Researcher: The target is a cold-shock protein from the Terrabacteria group. The site is a face of its sheet, where aromatic side chains lie bordered by charged loops.

Target sequence: MPTGTVKWFNAEKGYGFISREGGADVFVHFSAIEGSGYRSLEEGQNVEFESGPGRKGEEARDVRVI

Starting minibinder: SLLQAFHNISTRILDNATGETADEALRELKRTFNIFKAAEKKAAASGEESEDDAKYDIAIGRDIYERAKRKIKKKKAALKAKNQ

Predicted structure:
């Protein structure tokens, strides 16, 4: 399962970027975060995620804090 | 994408910046952000992107710019404190 670290996340606007080893940073929208209720991330959190094509290039999907 | 490219360049500018080079890094960052904004507006004007998509991307780019600017300024401030 691909993993990364939250580089930054704007909780008010609901987006940010995930850093990963061996690749470019990946855009994340809050709707890609798994779970119910308030979907947010914090700088420095470790995450599992899938990536794939999106309107703005490679985008994170199925993001889960680990 | 234009946004991904801007993010990559901004990350490189920030990562390479030191307290000693901060002013030059800030100038480079601002120039890069202005080029990114102009490119997004041009893409919208040519029909390659919708105006709403360009506005959304510029807003994200502004967050990237402001964050990188804050971090570079922090490196400058840390150098100043170290030299006291």
């Amino acid at each position: 399962m691909p993993t990364g670290t939250v580089k930054w996340f704007n909780a008010e606007k609901g987006y940010g970027f995930i850093s990963r080893e061996g690749g470019a940073d990946v855009f994340v929208h809050f709707s890609a975060i798994e779970g119910s209720g308030y979907r947010s991330l914090e700088e420095g959190q470790n995450v599992e995620f899938e990536s794939g094509p999106g309107r703005k290039g490679e985008e994170a999907r199925d993001v889960r804090v680990i | 994408s234009l946004l991904q490219a801007f993010h990559n360049i901004s990350t490189r500018i920030l990562d390479n910046a030191t307290g000693e080079t901060a002013d030059e890094a800030l100038r480079e960052l601002k120039r890069t952000f202005n080029i990114f904004k102009a490119a997004e507006k041009k893409a919208a004007a040519s029909g390659e992107e919708s105006e709403d998509d360009a506005k959304y991307d510029i807003a994200i780019g502004r967050d990237i710019y402001e964050r990188a600017k804050r971090k570079i300024k922090k490196k400058k401030a840390a150098l100043k404190a170290k030299n006291q």

Modeller: All structures here are predicted, and computation rather than measurement decides whether a replacement strengthens, weakens or maintains binding. Each mutant is compared with the current lead, initially the starting design.

Researcher: Take T11Y/I60Q/R67E. Binder T11, in helix 1, grazes target K7 and D25. In helix 3, I60 rests on target Y15 and F27, while R67 lies against target W8, hydrogen-bonds to the K7 backbone and forms a salt bridge with E43.

Modeller: It ranks far worse, and no reliable complex is predicted. Glutamine may weaken the hydrophobic packing, and glutamate may repel target E43, but the three effects cannot be separated.

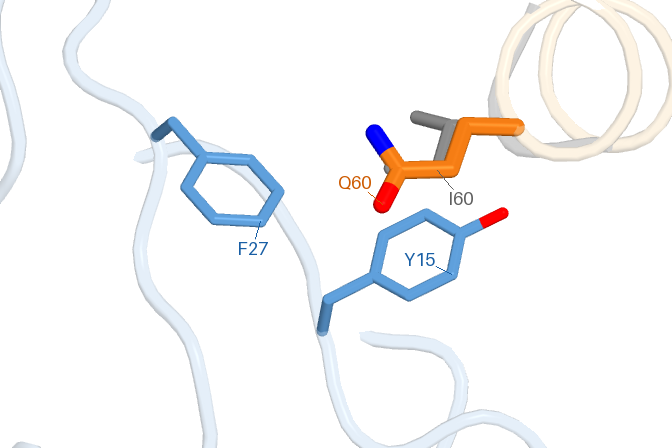
Binder I60Q beside target Y15 and F27, with the old side chain gray, the new one orange and target residues blue. Here and below, any dashes link polar atoms that lie close in one sampled model; the text follows the consensus of the predictions, so the two can differ.

Researcher: What about D63H, in helix 3? The aspartate touches target W8 and Y15, hydrogen-bonds to N10 and Y15, and pairs with the charge of K13.

Modeller: This mutant ranks far worse, with its placement on the target uncertain. A bulkier, mostly neutral ring probably cannot reproduce the carboxylate's hydrogen bonds.

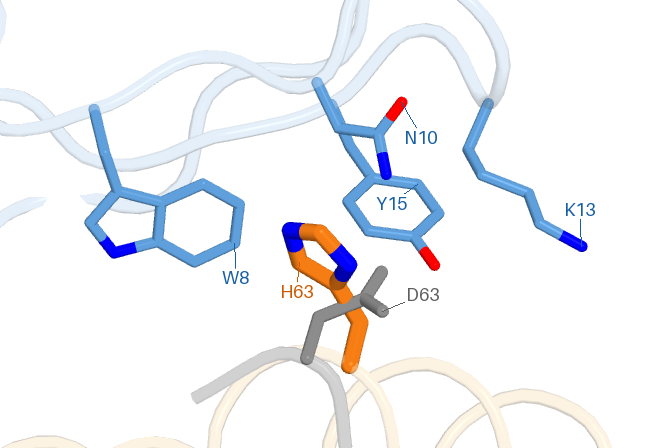
Binder D63H with target W8, N10, K13 and Y15.

Researcher: I60L swaps the isoleucine against target Y15 and F27 for its isomer. How does it fare?

Modeller: It ranks far worse and yields no dependable pose. Leucine is similarly hydrophobic but branches farther from the backbone, so shape seems to matter against these rings.

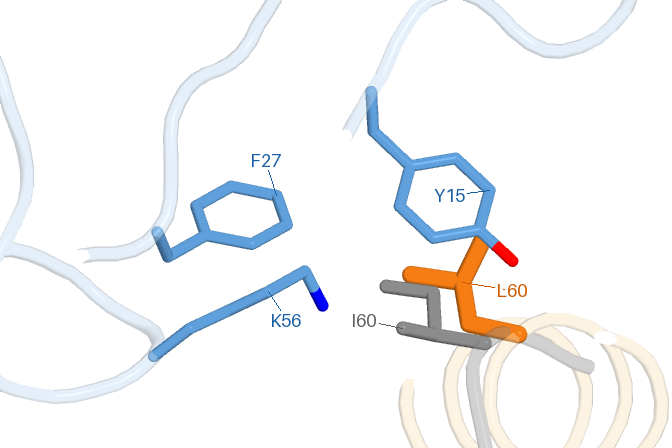
Binder I60L with target Y15, F27 and K56.

Researcher: And D57N/I60E/I64F, all in helix 3? D57 forms a salt bridge with target K56, I60 meets target Y15 and F27, and I64 sits against target W8 and F17.

Modeller: The combination ranks far worse, without a trustworthy complex. A lost charge pair, a buried carboxylate or crowding by phenylalanine could each contribute.

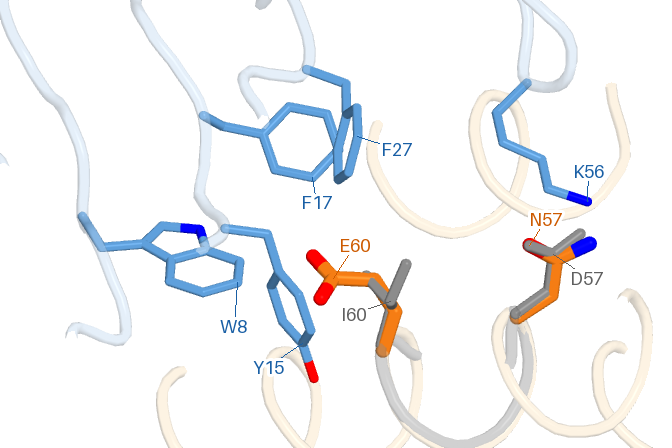
Binder I60E and D57N, laid onto the earlier design's pose, with target W8, Y15, F17, F27 and K56.

Researcher: In helix 1, H7 contacts target F17 and D25, hydrogen-bonding to the latter. What does H7F do?

Modeller: It ranks far worse. Phenylalanine touches both residues but cannot make that hydrogen bond, which may explain the drop. Binder Q4 also loses its bond to the target D25 backbone, and binder D63 its bridge to target K13, although binder E49 gains one to target R55.

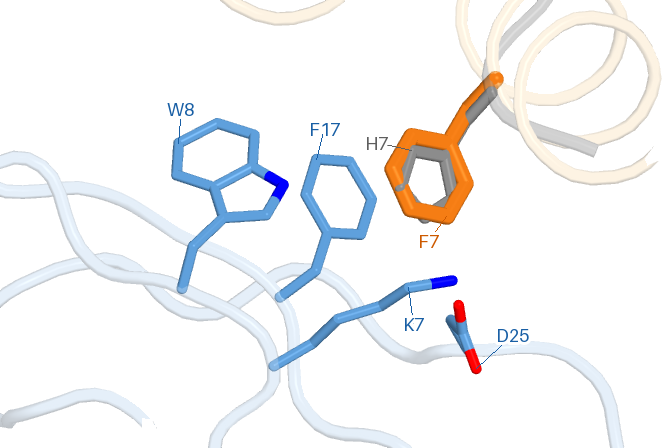
Binder H7F with target K7, W8, F17 and D25.

Researcher: How about D63R, replacing the aspartate among target W8, N10, K13 and Y15?

Modeller: Arginine ranks far worse, and the pose is unresolved. A long, positive side chain is presumably ill suited to a spot that accommodated a short acid beside a lysine.

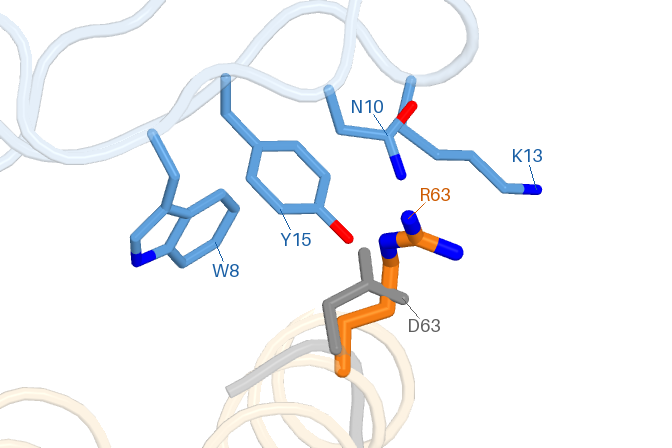
Binder D63R with target W8, N10, K13 and Y15.

Researcher: D53, in helix 3, lies against target R55 and forms a salt bridge with it. What happens with D53N?

Modeller: It ranks about the same, so the current lead stays. Asparagine keeps the contact without the bridge, while binder E49 pairs with target R55, perhaps compensating.

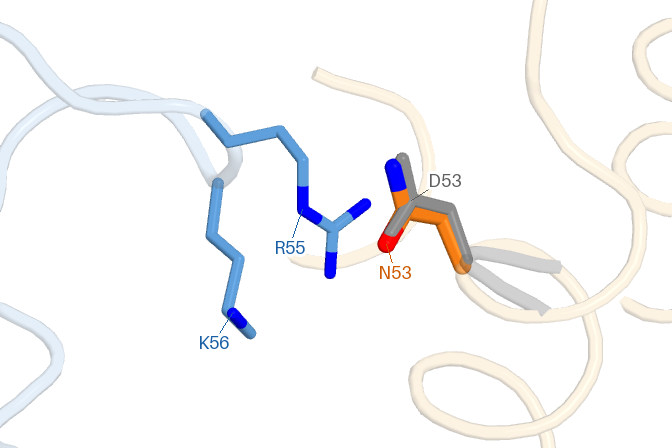
Binder D53N with target R55 and K56.

Researcher: S1W changes the loop at the binder's start, where serine touches target K56 and hydrogen-bonds to its backbone.

Modeller: That ranks worse. Tryptophan rests on target P53 and G57 instead, while binder H7 loses its hydrogen bond to target D25, and binder D63 its bridge to target K13. The large ring may nudge the binder out of position.

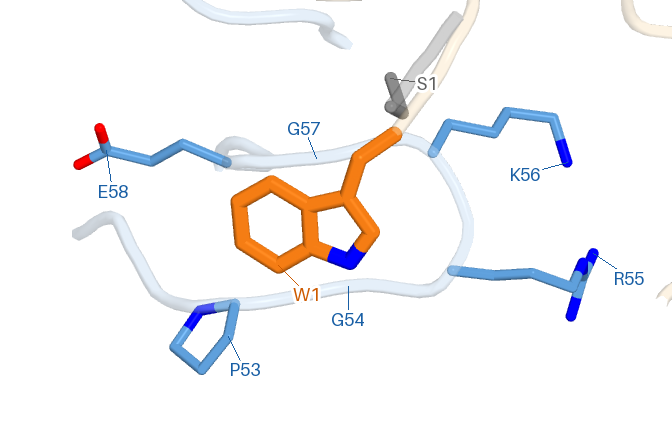
Binder S1W with target residues P53 through E58.

Researcher: What of D63N, the amide version of the aspartate that bonds to target N10, Y15 and K13?

Modeller: It ranks far worse, with no credible docking. Since size hardly changes, the likely cause is losing the charge or turning one hydrogen-bond acceptor into a donor.

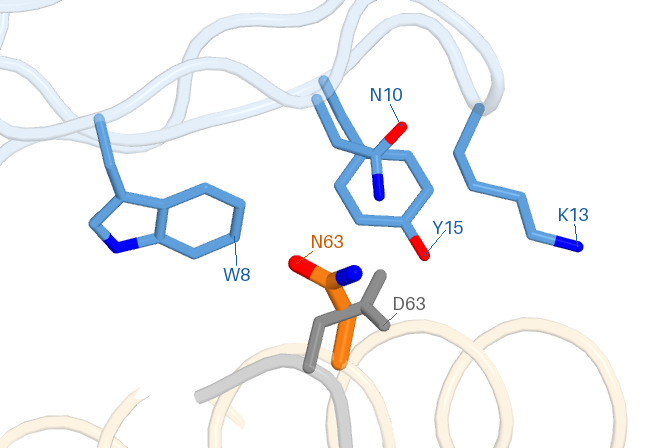
Binder D63N with target W8, N10, K13 and Y15.

Researcher: Consider N8I/A59L/D63M. N8, in helix 1, only brushes target A24, and A59, in helix 3, just reaches target Y15. D63 holds the polar network around target N10 and Y15.

Modeller: This mutant ranks far worse, and its contacts cannot be trusted. The other results at position 63 make methionine a suspect, though it is not isolated here.

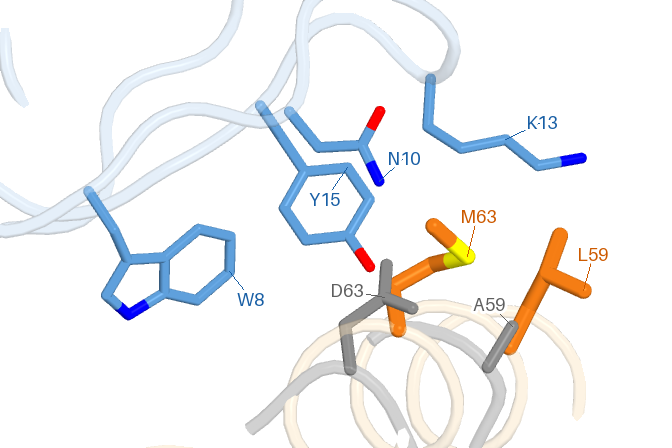
Binder D63M and A59L with target W8, N10, K13 and Y15.

Researcher: And H7V, at the histidine that meets target F17 and hydrogen-bonds to D25?

Modeller: Valine ranks worse. It keeps target F17 but loses D25, again suggesting that the polar contact matters. Binder I60 gains contact with target F17, while binder S1, D63 and I64 lose interactions with target K56, K13 and W8, respectively.

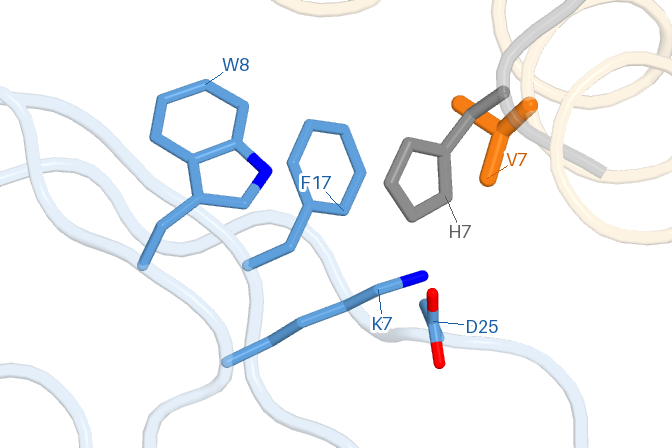
Binder H7V with target K7, W8, F17 and D25.

Researcher: D53W puts tryptophan in place of the aspartate paired with target R55. Where does that land?

Modeller: It ranks roughly level with the current lead and is not kept. Tryptophan still lies against target R55, so this position appears tolerant. Binder D63 loses its bridge to target K13, which suggests that this bridge is not the main reason aspartate matters there.

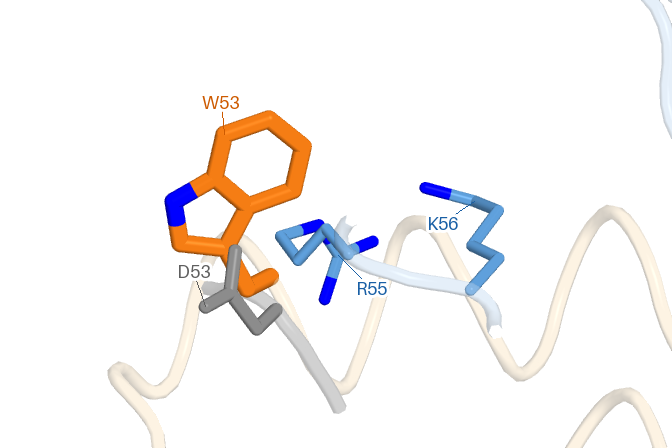
Binder D53W with target R55 and K56.

Researcher: What about D63K, where the aspartate contacts target W8, N10, K13 and Y15?

Modeller: Lysine ranks far worse and gives no reliable arrangement. As with the other replacements here, the likely problem is losing a compact carboxylate that accepts hydrogen bonds from target N10 and Y15.

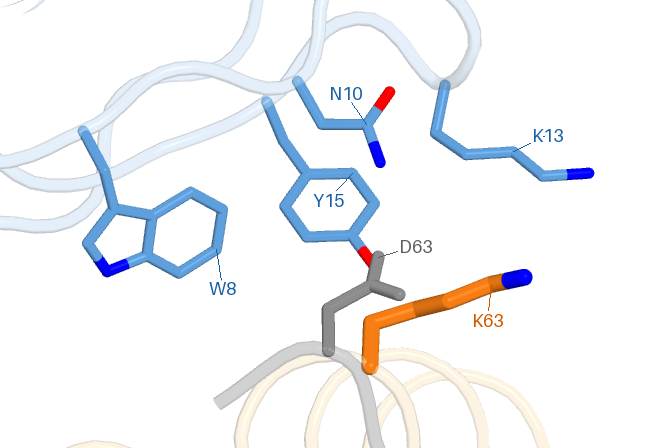
Binder D63K with target W8, N10, K13 and Y15.

Researcher: I60F brings an aromatic ring to where isoleucine meets target Y15 and F27. How does it compare?

Modeller: It ranks far worse. Phenylalanine still touches both rings, the binder backbone at 59 and 60 hydrogen-bonds to target Y15, and binder D63 loses its bridge to target K13. These contacts do not explain so large a drop, though a poorer shape match is possible.

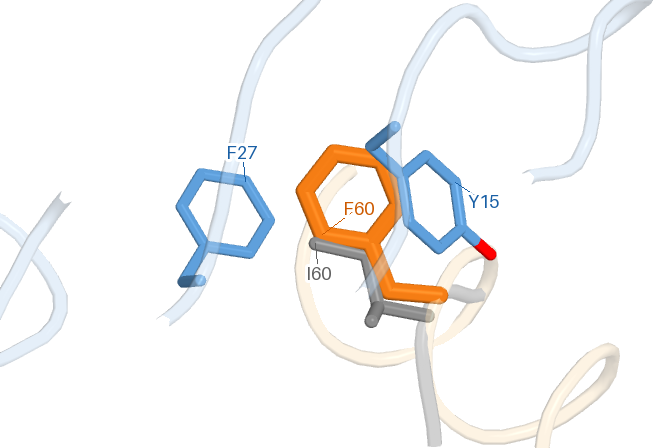
Binder I60F with target Y15 and F27.

Researcher: Take N8I/A59E/R67F. N8 and A59 lightly touch target A24 and Y15, respectively, and R67 engages target W8, E43 and the K7 backbone.

Modeller: This ranks far better and becomes the current lead, carrying all three replacements. Binder F67 lies against target K7 and W8, the backbone of binder E59 hydrogen-bonds to target Y15, and binder I8 has no persistent target contact. Binder S1 lets go of target K56, and binder Q4 loses its bond to target D25. Phenylalanine may suit the tryptophan ring and the lysine's hydrocarbon stem, but no single replacement can be credited.

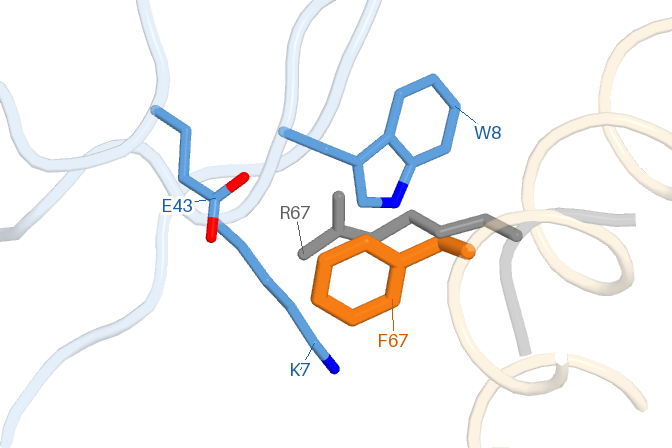
Binder R67F with target K7, W8 and E43.

Researcher: In the current lead, I64 rests on target F17. What does I64Q do?

Modeller: It ranks better and is carried forward. Glutamine lies against target W8 and hydrogen-bonds to it. Its amide plausibly gives the tryptophan's ring NH a partner, which isoleucine cannot do.

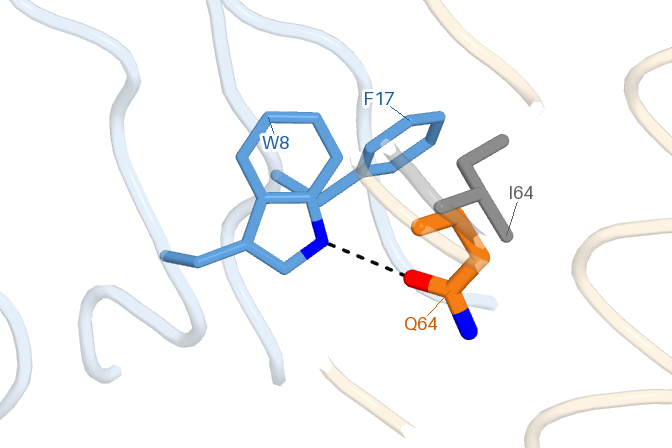
Binder I64Q with target W8 and F17.

Researcher: Which design comes out on top?

Modeller: N8I/A59E/I64Q/R67F, which ranks far better than the start and has a confidently predicted interface.

Its sequence: SLLQAFHIISTRILDNATGETADEALRELKRTFNIFKAAEKKAAASGEESEDDAKYDIEIGRDQYEFAKRKIKKKKAALKAKNQ

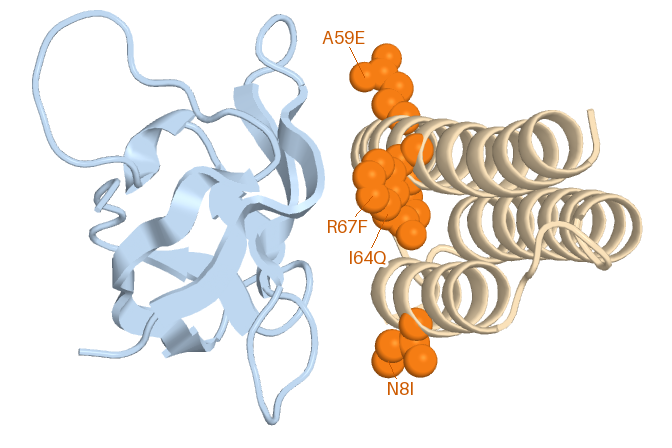
The whole final complex, with the target pale blue, the binder pale orange and side chains that differ from the start as orange spheres.

Researcher: So what does this target want from a binder?

Modeller: The predictions favor a helix laid across the target's aromatic residues, with closely fitted polar groups. Binder position 60 favors isoleucine against target Y15 and F27, and 63 favors aspartate bonded to target N10 and Y15. Position 64 prefers glutamine to isoleucine beside target W8. Phenylalanine at 67 fits against target K7 and W8, though its support comes only in combination with N8I and A59E. From helix 1, histidine at 7 supplies both packing against target F17 and a hydrogen bond to target D25.

Around the edge of the final model, binder D57 pairs with target R55 and K56, and binder R70 and K71 with target E43, although none of these is tested alone. Position 53 accepts quite different side chains. The predictions argue against replacing binder D63, even with asparagine, and against leucine or phenylalanine at 60, purely hydrophobic side chains at 7, and tryptophan at 1.